The target was ecotin from Prochlorococcus: MQASIQNRIFFGLVVLWSTTVLEPLRAIPRMDLNDYPQPIAGHQRWVIQLPGLLAKSSDPGLSTNAVDWRVQLIVGRTIQLVCNQYHLAGQGLRMERFQGAEQRMLYSVAGAVKVMSTRMVCPPDEPKRESFLVLGSKPYLVPYNASFPIVVDVPDGLEVRWRLWKAEITQREAIKL

The starting antibody Fv, numbered sequentially along its heavy (H:) and light (L:) chains: VH: QVQLQESGPGLVKPSETLSLTCTVSGFSSSLYFDHWVRQAPGKGLEWLGVISSKGLGNYNTPFTSRLTISVDTSKNQFSLKLSSVTAADTAVYYCARSDDDGNVHWGQGTLVTVSS VL: EIVLTQSPDFQSVTPKEKVTITCRASQSAYAALHWYQQKPDQSPKLLIKHVKVLASGIPSRFSGSGSGTDFTLTINSLEAEDAATYYCQQEWDLPETFGQGTKLEIK

Modelled complex:
């Protein structure tokens, strides 16, 4: 297993850091979590607050309509790796129902999450590197709704990240058979 | 009613390969983790390695060159091969299966003696 | 590798007393820390999973606590049948590791 794949990750980090300018201040939505059940033992609660107004897009081909947007929920952990490929094994995210949850969104990782790997013998001088492992083989997508916080409970030690998916404006016709 | 049973030779000659099989019954989950653990006489528990139901796993560092763990999901079995054994490998060998909810089921253990 | 160090190595305890066994990890195991009981000539038996969750069928006199690097197994009213060796185990990082064990005798 070769470590060359890691180089692609570093591009975005440097560029985004140096060009970011704080946008004009917006009112921060009040976070009211009193109606949410407590996390189960051994779990940590994470919260995502989406902007109330749609962020401007620099790509004119992407929809500005929130119904065409999705929020990807990302659960993972950072590990040190050498030459093997690593995976997180466990049940993925699921939506939790609870009383009073008409529009409120609670998600959880139901069970334990284990690190698994291929079993190659690594060269003795192979450098270690950090990698963020993501739980699950498919993106976990939820609707964009800025009216409510997204609450995610995961086993302690894991972390929750998120990003937006935005649809193209243009639809293309498939080939009729 | 989940049951695990180790099977294999109880006596292995030095420099040869120790080979054990664990047969599992009464288990119904499709995601599970199969472990081998050993215990030398009068000593503590030593984790040897794990393999998932999807064939990925890892070995404890001292065993990476000698140890092979395999899973056969169609037979509900998993196996241990430890090559180039010495008297230091004499131990009770346990198989165990865990699920993703932290539950674990153990075999009764089998003594393997390495002696000429 | 996360090294688990238990204390004490050995303890002789009077029935009905409270027993505390500690497990210290060389780096955080978060909540991926479990406790096992092993009686002579028997397989290990899971007592507590994820620091403080009792395994099925385990008496409520057993409890677990702790976080990060410091974990504790407590037996609140020792019974004669609790004479055994106790192990902590972590599965946060590979390789999975056990503590060296704590032998508990009744006297």
């Amino acid at each position: 297993m070769q470590a060359s794949i890691q180089n692609r990750i570093f591009f975005g980090l440097v560029v985004l850091w140096s060009t970011t300018v704080l946008e004009p201040l917006r009112a921060i939505p009040r976070m009211d979590l009193n109606d949410y059940p407590q996390p189960i033992a051994g779990h940590q609660r994470w919260v995502i607050q989406l902007p109330g107004l749609l962020a401007k897009s620099s790509d004119p081909g992407l929809s500005t309509n929130a119904v065409d947007w999705r929020v990807q929920l990302i659960v993972g952990r950072t590990i040190q790796l050498v030459c093997n490929q690593y995976h997180l094994a466990g049940q993925g995210l699921r939506m939790e129902r609870f009383q009073g949850a008409e529009q409120r969104m609670l998600y959880s990782v139901a069970g334990a999450v284990k690190v698994m790997s291929t079993r190659m013998v690594c060269p003795p001088d192979e450098p270690k590197r950090e990698s963020f492992l993501v739980l699950g083989s498919k993106p976990y997508l939820v609707p964009y709704n800025a009216s409510f916080p997204i609450v995610v409970d995961v086993p302690d030690g894991l972390e929750v990240r998120w990003r937006l998916w935005k649809a193209e404006i243009t639809q293309r016709e498939a080939i009729k058979l | 009613q989940v049951q695990l049973q180790e099977s294999g030779p109880g006596l292995v000659k030095p420099s040869e390969t120790l080979s054990l099989t664990c047969t599992v019954s009464g288990f119904s989950s499709s995601l599970y983790f199969d472990h081998w653990v050993r215990q030398a006489p009068g000593k503590g528990l030593e984790w040897l390695g794990v393999i998932s139901s999807k064939g990925l796993g890892n070995y404890n560092t001292p065993f990476t060159s000698r140890l092979t763990i395999s899973v056969d999901t169609s037979k509900n079995q998993f196996s241990l091969k430890l090559s180039s054994v010495t008297a230091a490998d004499t131990a009770v060998y346990y198989c165990a299966r865990s699920d993703d909810d932290g539950n674990v089921h153990w075999g009764q253990g089998t003594l393997v003696t390495v002696s000429s | 590798e996360i090294v688990l160090t238990q204390s004490p190595d050995f303890q002789s305890v009077t029935p009905k007393e409270k027993v505390t066994i500690t497990c210290r990890a060389s780096q955080s195991a978060y909540a991926a820390l479990h406790w096992y009981q092993q009686k002579p000539d028997q397989s290990p038996k899971l007592l507590i999973k994820h620091v403080k969750v009792l395994a099925s069928g385990i008496p409520s006199r057993f409890s677990g606590s702790g976080s990060g690097t410091d974990f504790t197994l407590t037996i609140n009213s020792l019974e004669a049948e609790d004479a055994a060796t106790y192990y902590c185990q972590q599965e946060w990082d590979l390789p999975e590791t056990f503590g060296q064990g704590t032998k508990l005798e009744i006297k």

All structures and binding outcomes here were predicted, not measured.

The first trial, H:S29D/H:G57T, made the Fv a poorer predicted binder than the start. Position 29 in CDR-H1 had no stable target contact with either side chain. In CDR-H2, H:Gly57 had hydrogen-bonded through its backbone to ecotin's Ser117 (target residues carry no prefix), whereas threonine only grazed Met116 and Ser117. That loss may have outweighed new packing between H:Leu56 and Met116.

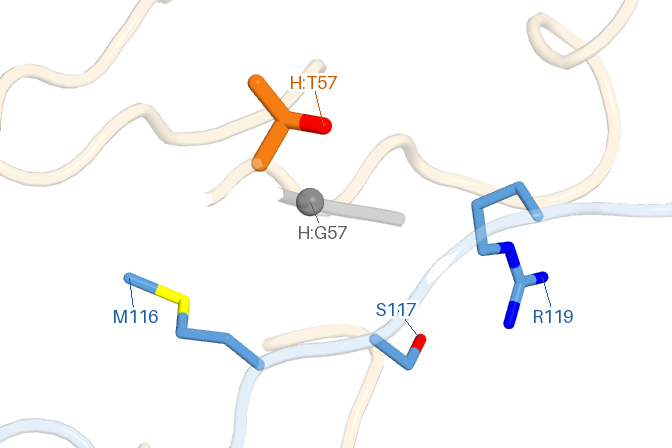
H:G57T near Met116, Ser117 and Arg119, with the old side chain gray, the new one orange and target residues blue. Here and below, any dashes link polar atoms that lie close in one sampled model; some don't hold up in repeat predictions, and the text doesn't count them.

The H:D100M variant looked like a better binder in the prediction and became the current lead. This CDR-H3 residue kept its backbone hydrogen bond with Ala112 and traded its contacts with Gln91 for packing against Gly90 and Ala112. A nonpolar side chain probably suited these small loop residues better than a carboxylate, which is costly to withdraw from water.

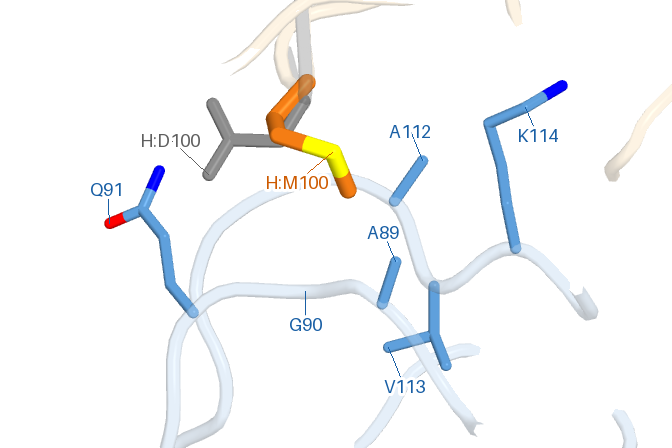
H:D100M among Gly90, Gln91, Ala112 and Lys114.

H:Y59Q/L:Y30V made predicted binding far weaker than the current lead's. H:Tyr59 in CDR-H2 had packed against Arg119 and hydrogen-bonded to it, while glutamine hardly reached it. In CDR-L1, valine still met Asp156 and Gly157, as tyrosine had. The visible loss was at Arg119, although either swap could have contributed.

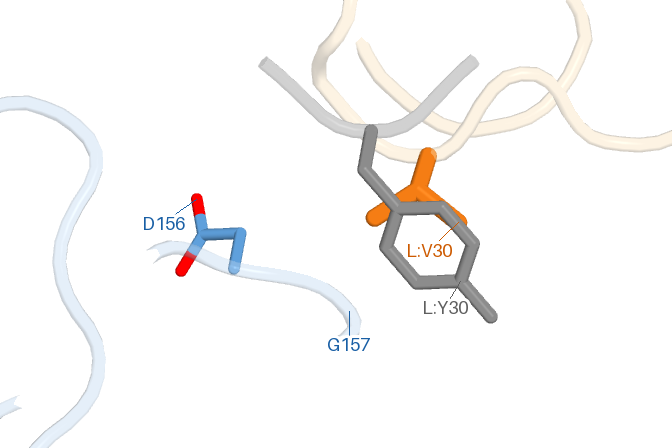
L:Y30V beside Asp156 and Gly157.

Relative to the current lead, L:Y30H/L:E91R made the Fv a far poorer predicted binder. The complex could not be placed reliably, so its new contacts were unknown. L:Glu91 in CDR-L3 had formed a salt bridge with Lys114, making charge repulsion a plausible cause, though the histidine's share could not be separated.

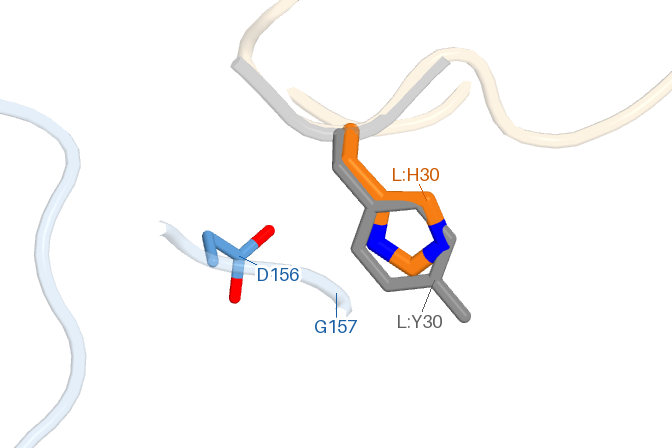
L:Y30H with Asp156 and Gly157.

The L:W92Q variant looked like a much worse binder in the model, and it too lacked a trustworthy pose. The CDR-L3 tryptophan had packed against Arg77, Gly157 and Leu158, with its backbone hydrogen-bonded to Arg77. Glutamine presumably could not replace the broad indole surface spanning those residues.

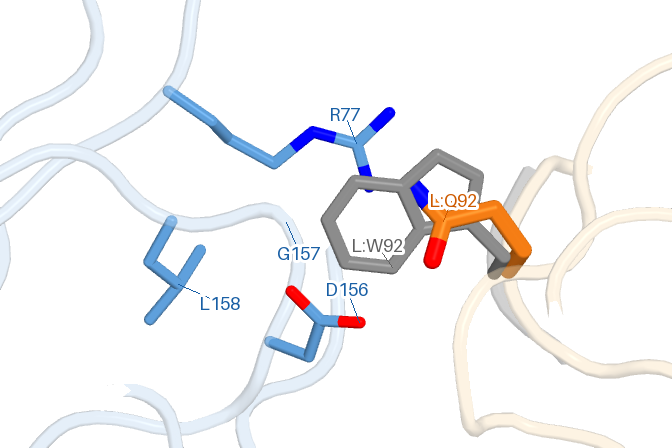
L:W92Q laid onto the earlier design's pose, near Arg77, Gly157 and Leu158.

H:M100I made essentially no difference to predicted binding, so methionine stayed. Isoleucine preserved the packing on Gly90 and Ala112 and the backbone bond to Ala112, and also touched Gln91 and Lys114. The site seemed to accept either hydrophobic shape, with no evident reward for the extra contacts.

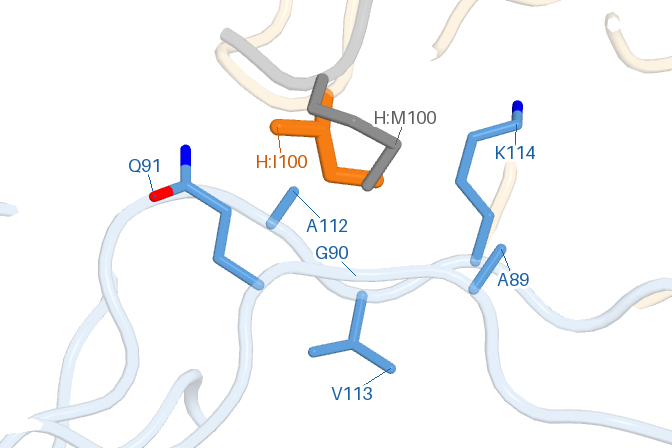
H:M100I among Gly90, Gln91, Ala112 and Lys114.

Against the current lead, H:L56Y/H:G57L gave a far poorer predicted binder. Tyrosine kept the His87 contact and added Met116. Leucine retained the main-chain pairing with Ser117, lost glycine's other hydrogen bond to it, and leaned on Arg119, which gained a bond from H:Thr68. These contacts did not explain so large a drop; strain from enlarging adjacent CDR-H2 residues was one possibility.

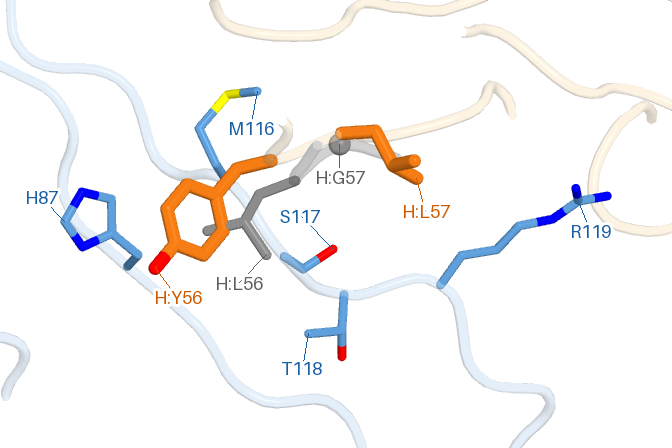
H:L56Y/H:G57L alongside His87, Met116, Ser117 and Arg119.

The H:N58W/H:Y59E variant was modelled as a worse binder than the current lead. Tryptophan replaced the hydrogen bond from H:Asn58 to Ser117 with packing on Tyr86 and Ser117, while glutamate formed a salt bridge with Arg119. Apparently these gains did not repay the loss of the small polar residue, the tyrosine ring, or both.

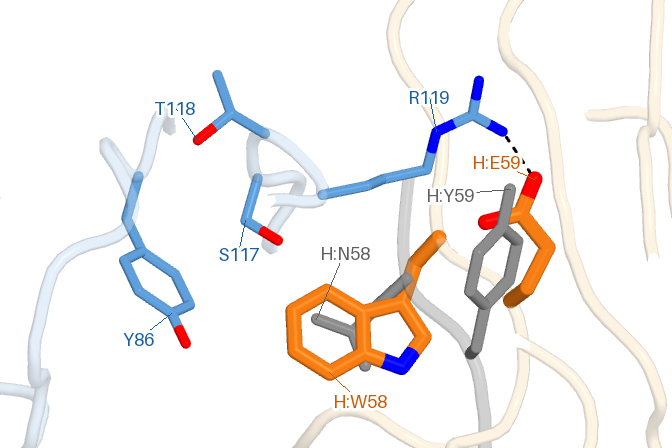
H:N58W/H:Y59E near Tyr86, Ser117 and Arg119.

H:Y59W/L:L94M made predicted binding stronger, and both swaps were carried forward. In CDR-L3, methionine lay against Lys114 where leucine had met Val115, perhaps fitting along the lysine's aliphatic stem. Yet tryptophan only brushed Arg119, H:Gly57 lost its bonds to Ser117, and H:Met100 shifted from Gly90 to Gln91. The contacts gave no clear account of the gain, and neither swap could be credited alone.

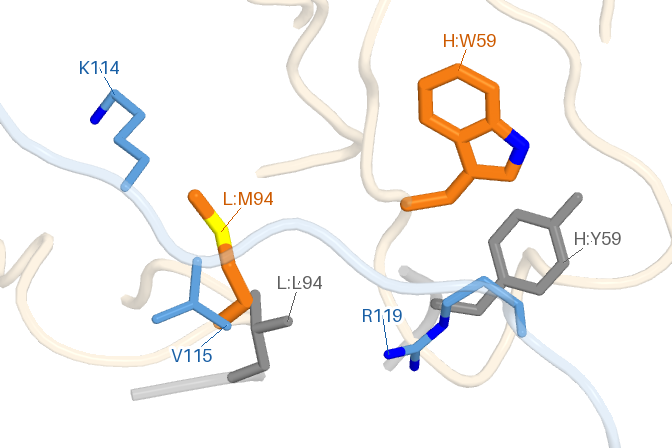
H:Y59W/L:L94M with Lys114, Val115 and Arg119.

Compared with this new lead, L:W92E/L:D93Q made the Fv a far poorer predicted binder, with no dependable pose. The swaps removed both the tryptophan's packing and the salt bridge from L:Asp93 to Arg77. Offering an acid one position earlier evidently did not compensate, consistent with a need for the large ring at 92.

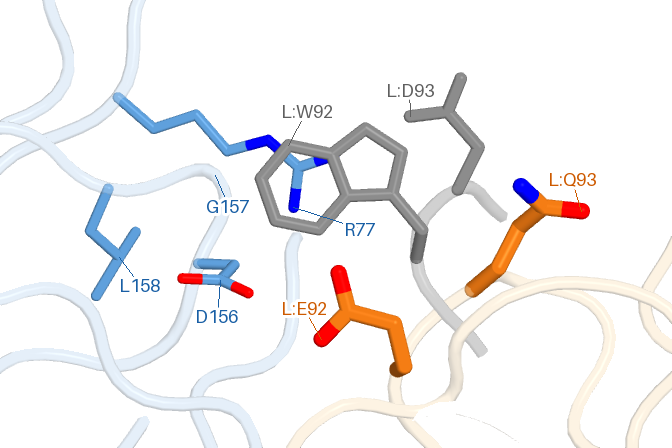
L:W92E/L:D93Q with Arg77, Gly157 and Leu158.

The L:M94I variant looked like neither a better nor a worse binder in the prediction, and methionine was retained. Isoleucine packed against Val115 instead of Lys114, and H:Asn58 gained a hydrogen bond to the Val115 backbone. Nonpolar contact with either residue of this strand seemed to serve.

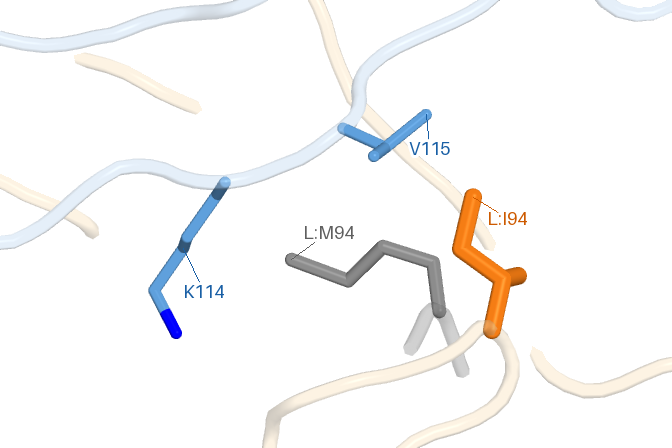
L:M94I beside Lys114 and Val115.

H:L31Q/L:Y30F left predicted binding about the same, and neither swap was kept. Glutamine in CDR-H1 gave up most of leucine's contact with Gln91, while phenylalanine still rested on Asp156 and Gly157. Unless opposing effects cancelled, neither the leucine's packing nor the tyrosine hydroxyl mattered much.

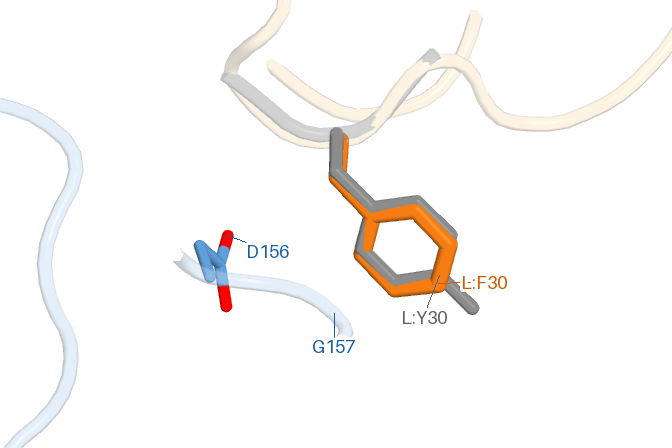
L:Y30F beside Asp156 and Gly157.

Relative to the current lead, H:G57T made the Fv a better predicted binder and was adopted. Glycine by now only skimmed Met116 and Ser117, and threonine restored the main-chain bond with Ser117. H:Asn58 also bonded to the Val115 backbone, and H:Met100 packed on Ala112. Threonine favors extended conformations and may have steadied CDR-H2 against the strand. The same swap had accompanied a loss in the first trial, so either H:S29D had been responsible there or the benefit depended on the intervening swaps.

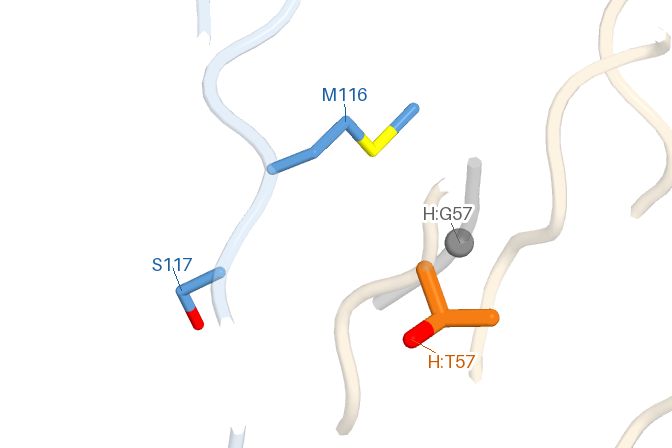
H:G57T beside Met116 and Ser117.

The H:T57M/L:M94Q variant looked like a worse binder in the model. Methionine at 57 kept the backbone bond with Ser117, but glutamine at 94 made only glancing contact with Lys114 and Val115. H:Asn58 also lost its packing on Met116, as did H:Met100 on Ala112. A polar residue at 94, the loss of threonine's branching, or both may have loosened the fit.

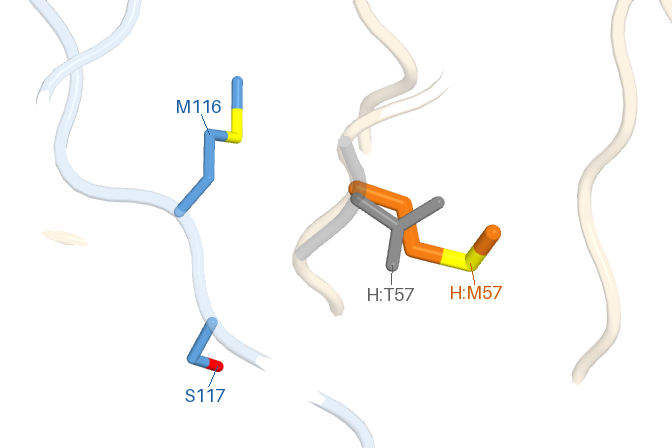
H:T57M beside Met116 and Ser117.

H:H35T/H:W59Y made predicted binding stronger, and the pair entered the current lead. H:His35 in CDR-H1 had scarcely touched Lys114, and threonine made no lasting contact; the restored tyrosine packed on Arg119, as tryptophan by then did. Elsewhere, H:Val50 met Lys114, H:Thr68 hydrogen-bonded to Arg119, and H:Met100 exchanged its Ala112 packing for a backbone bond with Gly111. The benefit seemed to come from a resettled interface, with neither swap's part isolated.

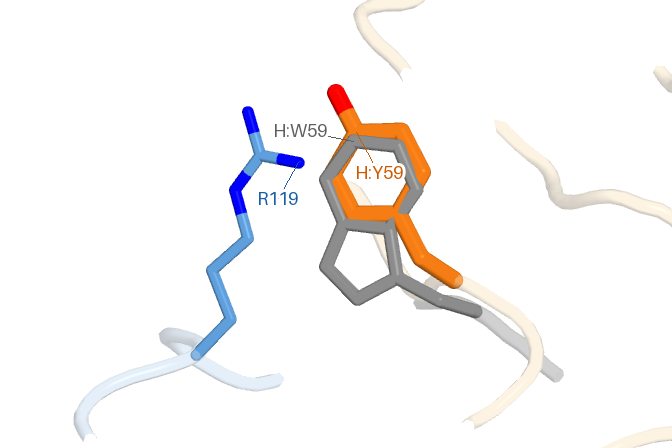
H:W59Y beside Arg119.

Set against the current lead, H:M100G/L:E91G gave a poorer predicted binder. Glycine at 100 kept the backbone bond with Gly111 but lost the one with Ala112, along with the packing on Gly90 and Gln91. Lys114 lost both its salt bridge to L:Glu91 and its contact with H:Val50. Either truncation could have been costly, as could the added loop flexibility.

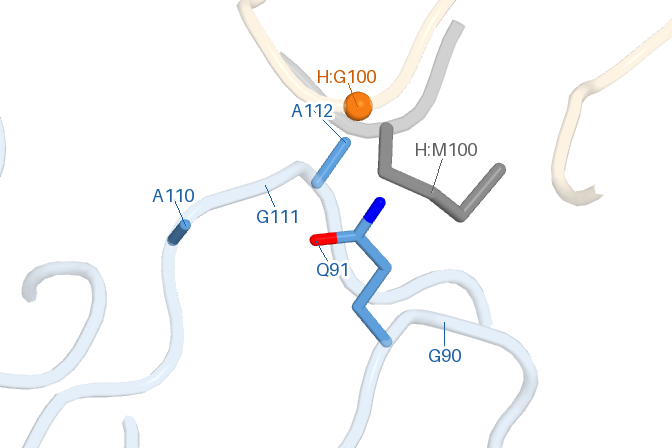
H:M100G among Gly90, Gln91, Gly111 and Ala112.

The H:F33S variant looked like a far worse binder in the prediction. H:Phe33 in CDR-H1 had packed against Ala89, Ala112, Lys114 and Met116, of which serine reached only Lys114. H:Val50 also parted from Lys114, and H:Met100 lost its bond with Gly111. Removing the ring probably left a hollow in the middle of the interface.

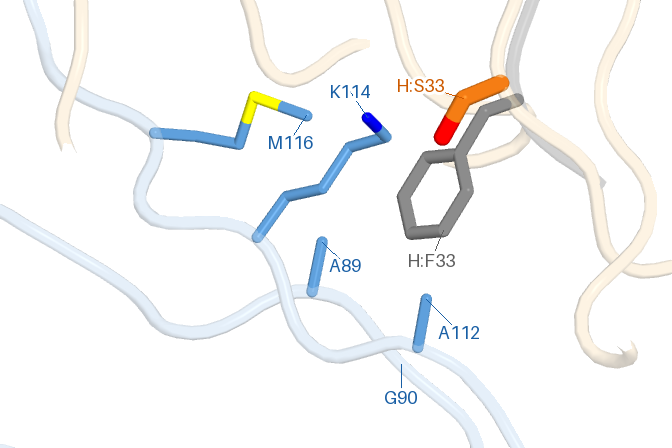
H:F33S among Ala89, Ala112, Lys114 and Met116.

The best design overall came from the H:H35T/H:W59Y trial and differed from the start by H:H35T/H:G57T/H:D100M/L:L94M. It was predicted to bind far better than the start, with a confidently modelled interface.

Its sequence: VH: QVQLQESGPGLVKPSETLSLTCTVSGFSSSLYFDTWVRQAPGKGLEWLGVISSKGLTNYNTPFTSRLTISVDTSKNQFSLKLSSVTAADTAVYYCARSDMDGNVHWGQGTLVTVSS VL: EIVLTQSPDFQSVTPKEKVTITCRASQSAYAALHWYQQKPDQSPKLLIKHVKVLASGIPSRFSGSGSGTDFTLTINSLEAEDAATYYCQQEWDMPETFGQGTKLEIK

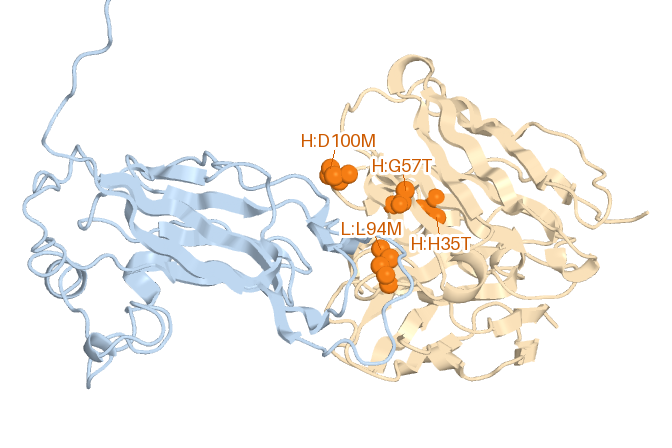
The whole final complex, with ecotin pale blue, the Fv pale orange and side chains that differ from the start as orange spheres.

The predictions favored a binder built around ecotin's strand from Lys114 to Ser117. That meant an aromatic ring at H:Phe33 covering Ala89, Ala112, Lys114 and Met116, with H:Val50 and H:Leu56 alongside, and acids at L:Glu91 and the unvaried L:Glu96 pairing with Lys114. CDR-H2 held the strand's backbone through compact residues, H:Thr57 and H:Asn58, although threonine's benefit appeared in only one setting. Hydrophobic side chains were favored at H:100 and L:94, where methionine and isoleucine served about equally.

On the flanks, the predictions favored L:Trp92 and L:Asp93 against Arg77, an aromatic residue at H:59 beside Arg119, and, more tentatively, tyrosine or phenylalanine at L:30 over Asp156 and Gly157. The clearest things to avoid were smaller polar replacements for H:Phe33 or L:Trp92. Paired swaps also argued against reversing the charge facing Lys114, cutting contact residues back to glycine, and crowding H:56 to H:58 with bulky side chains, even when they added contacts.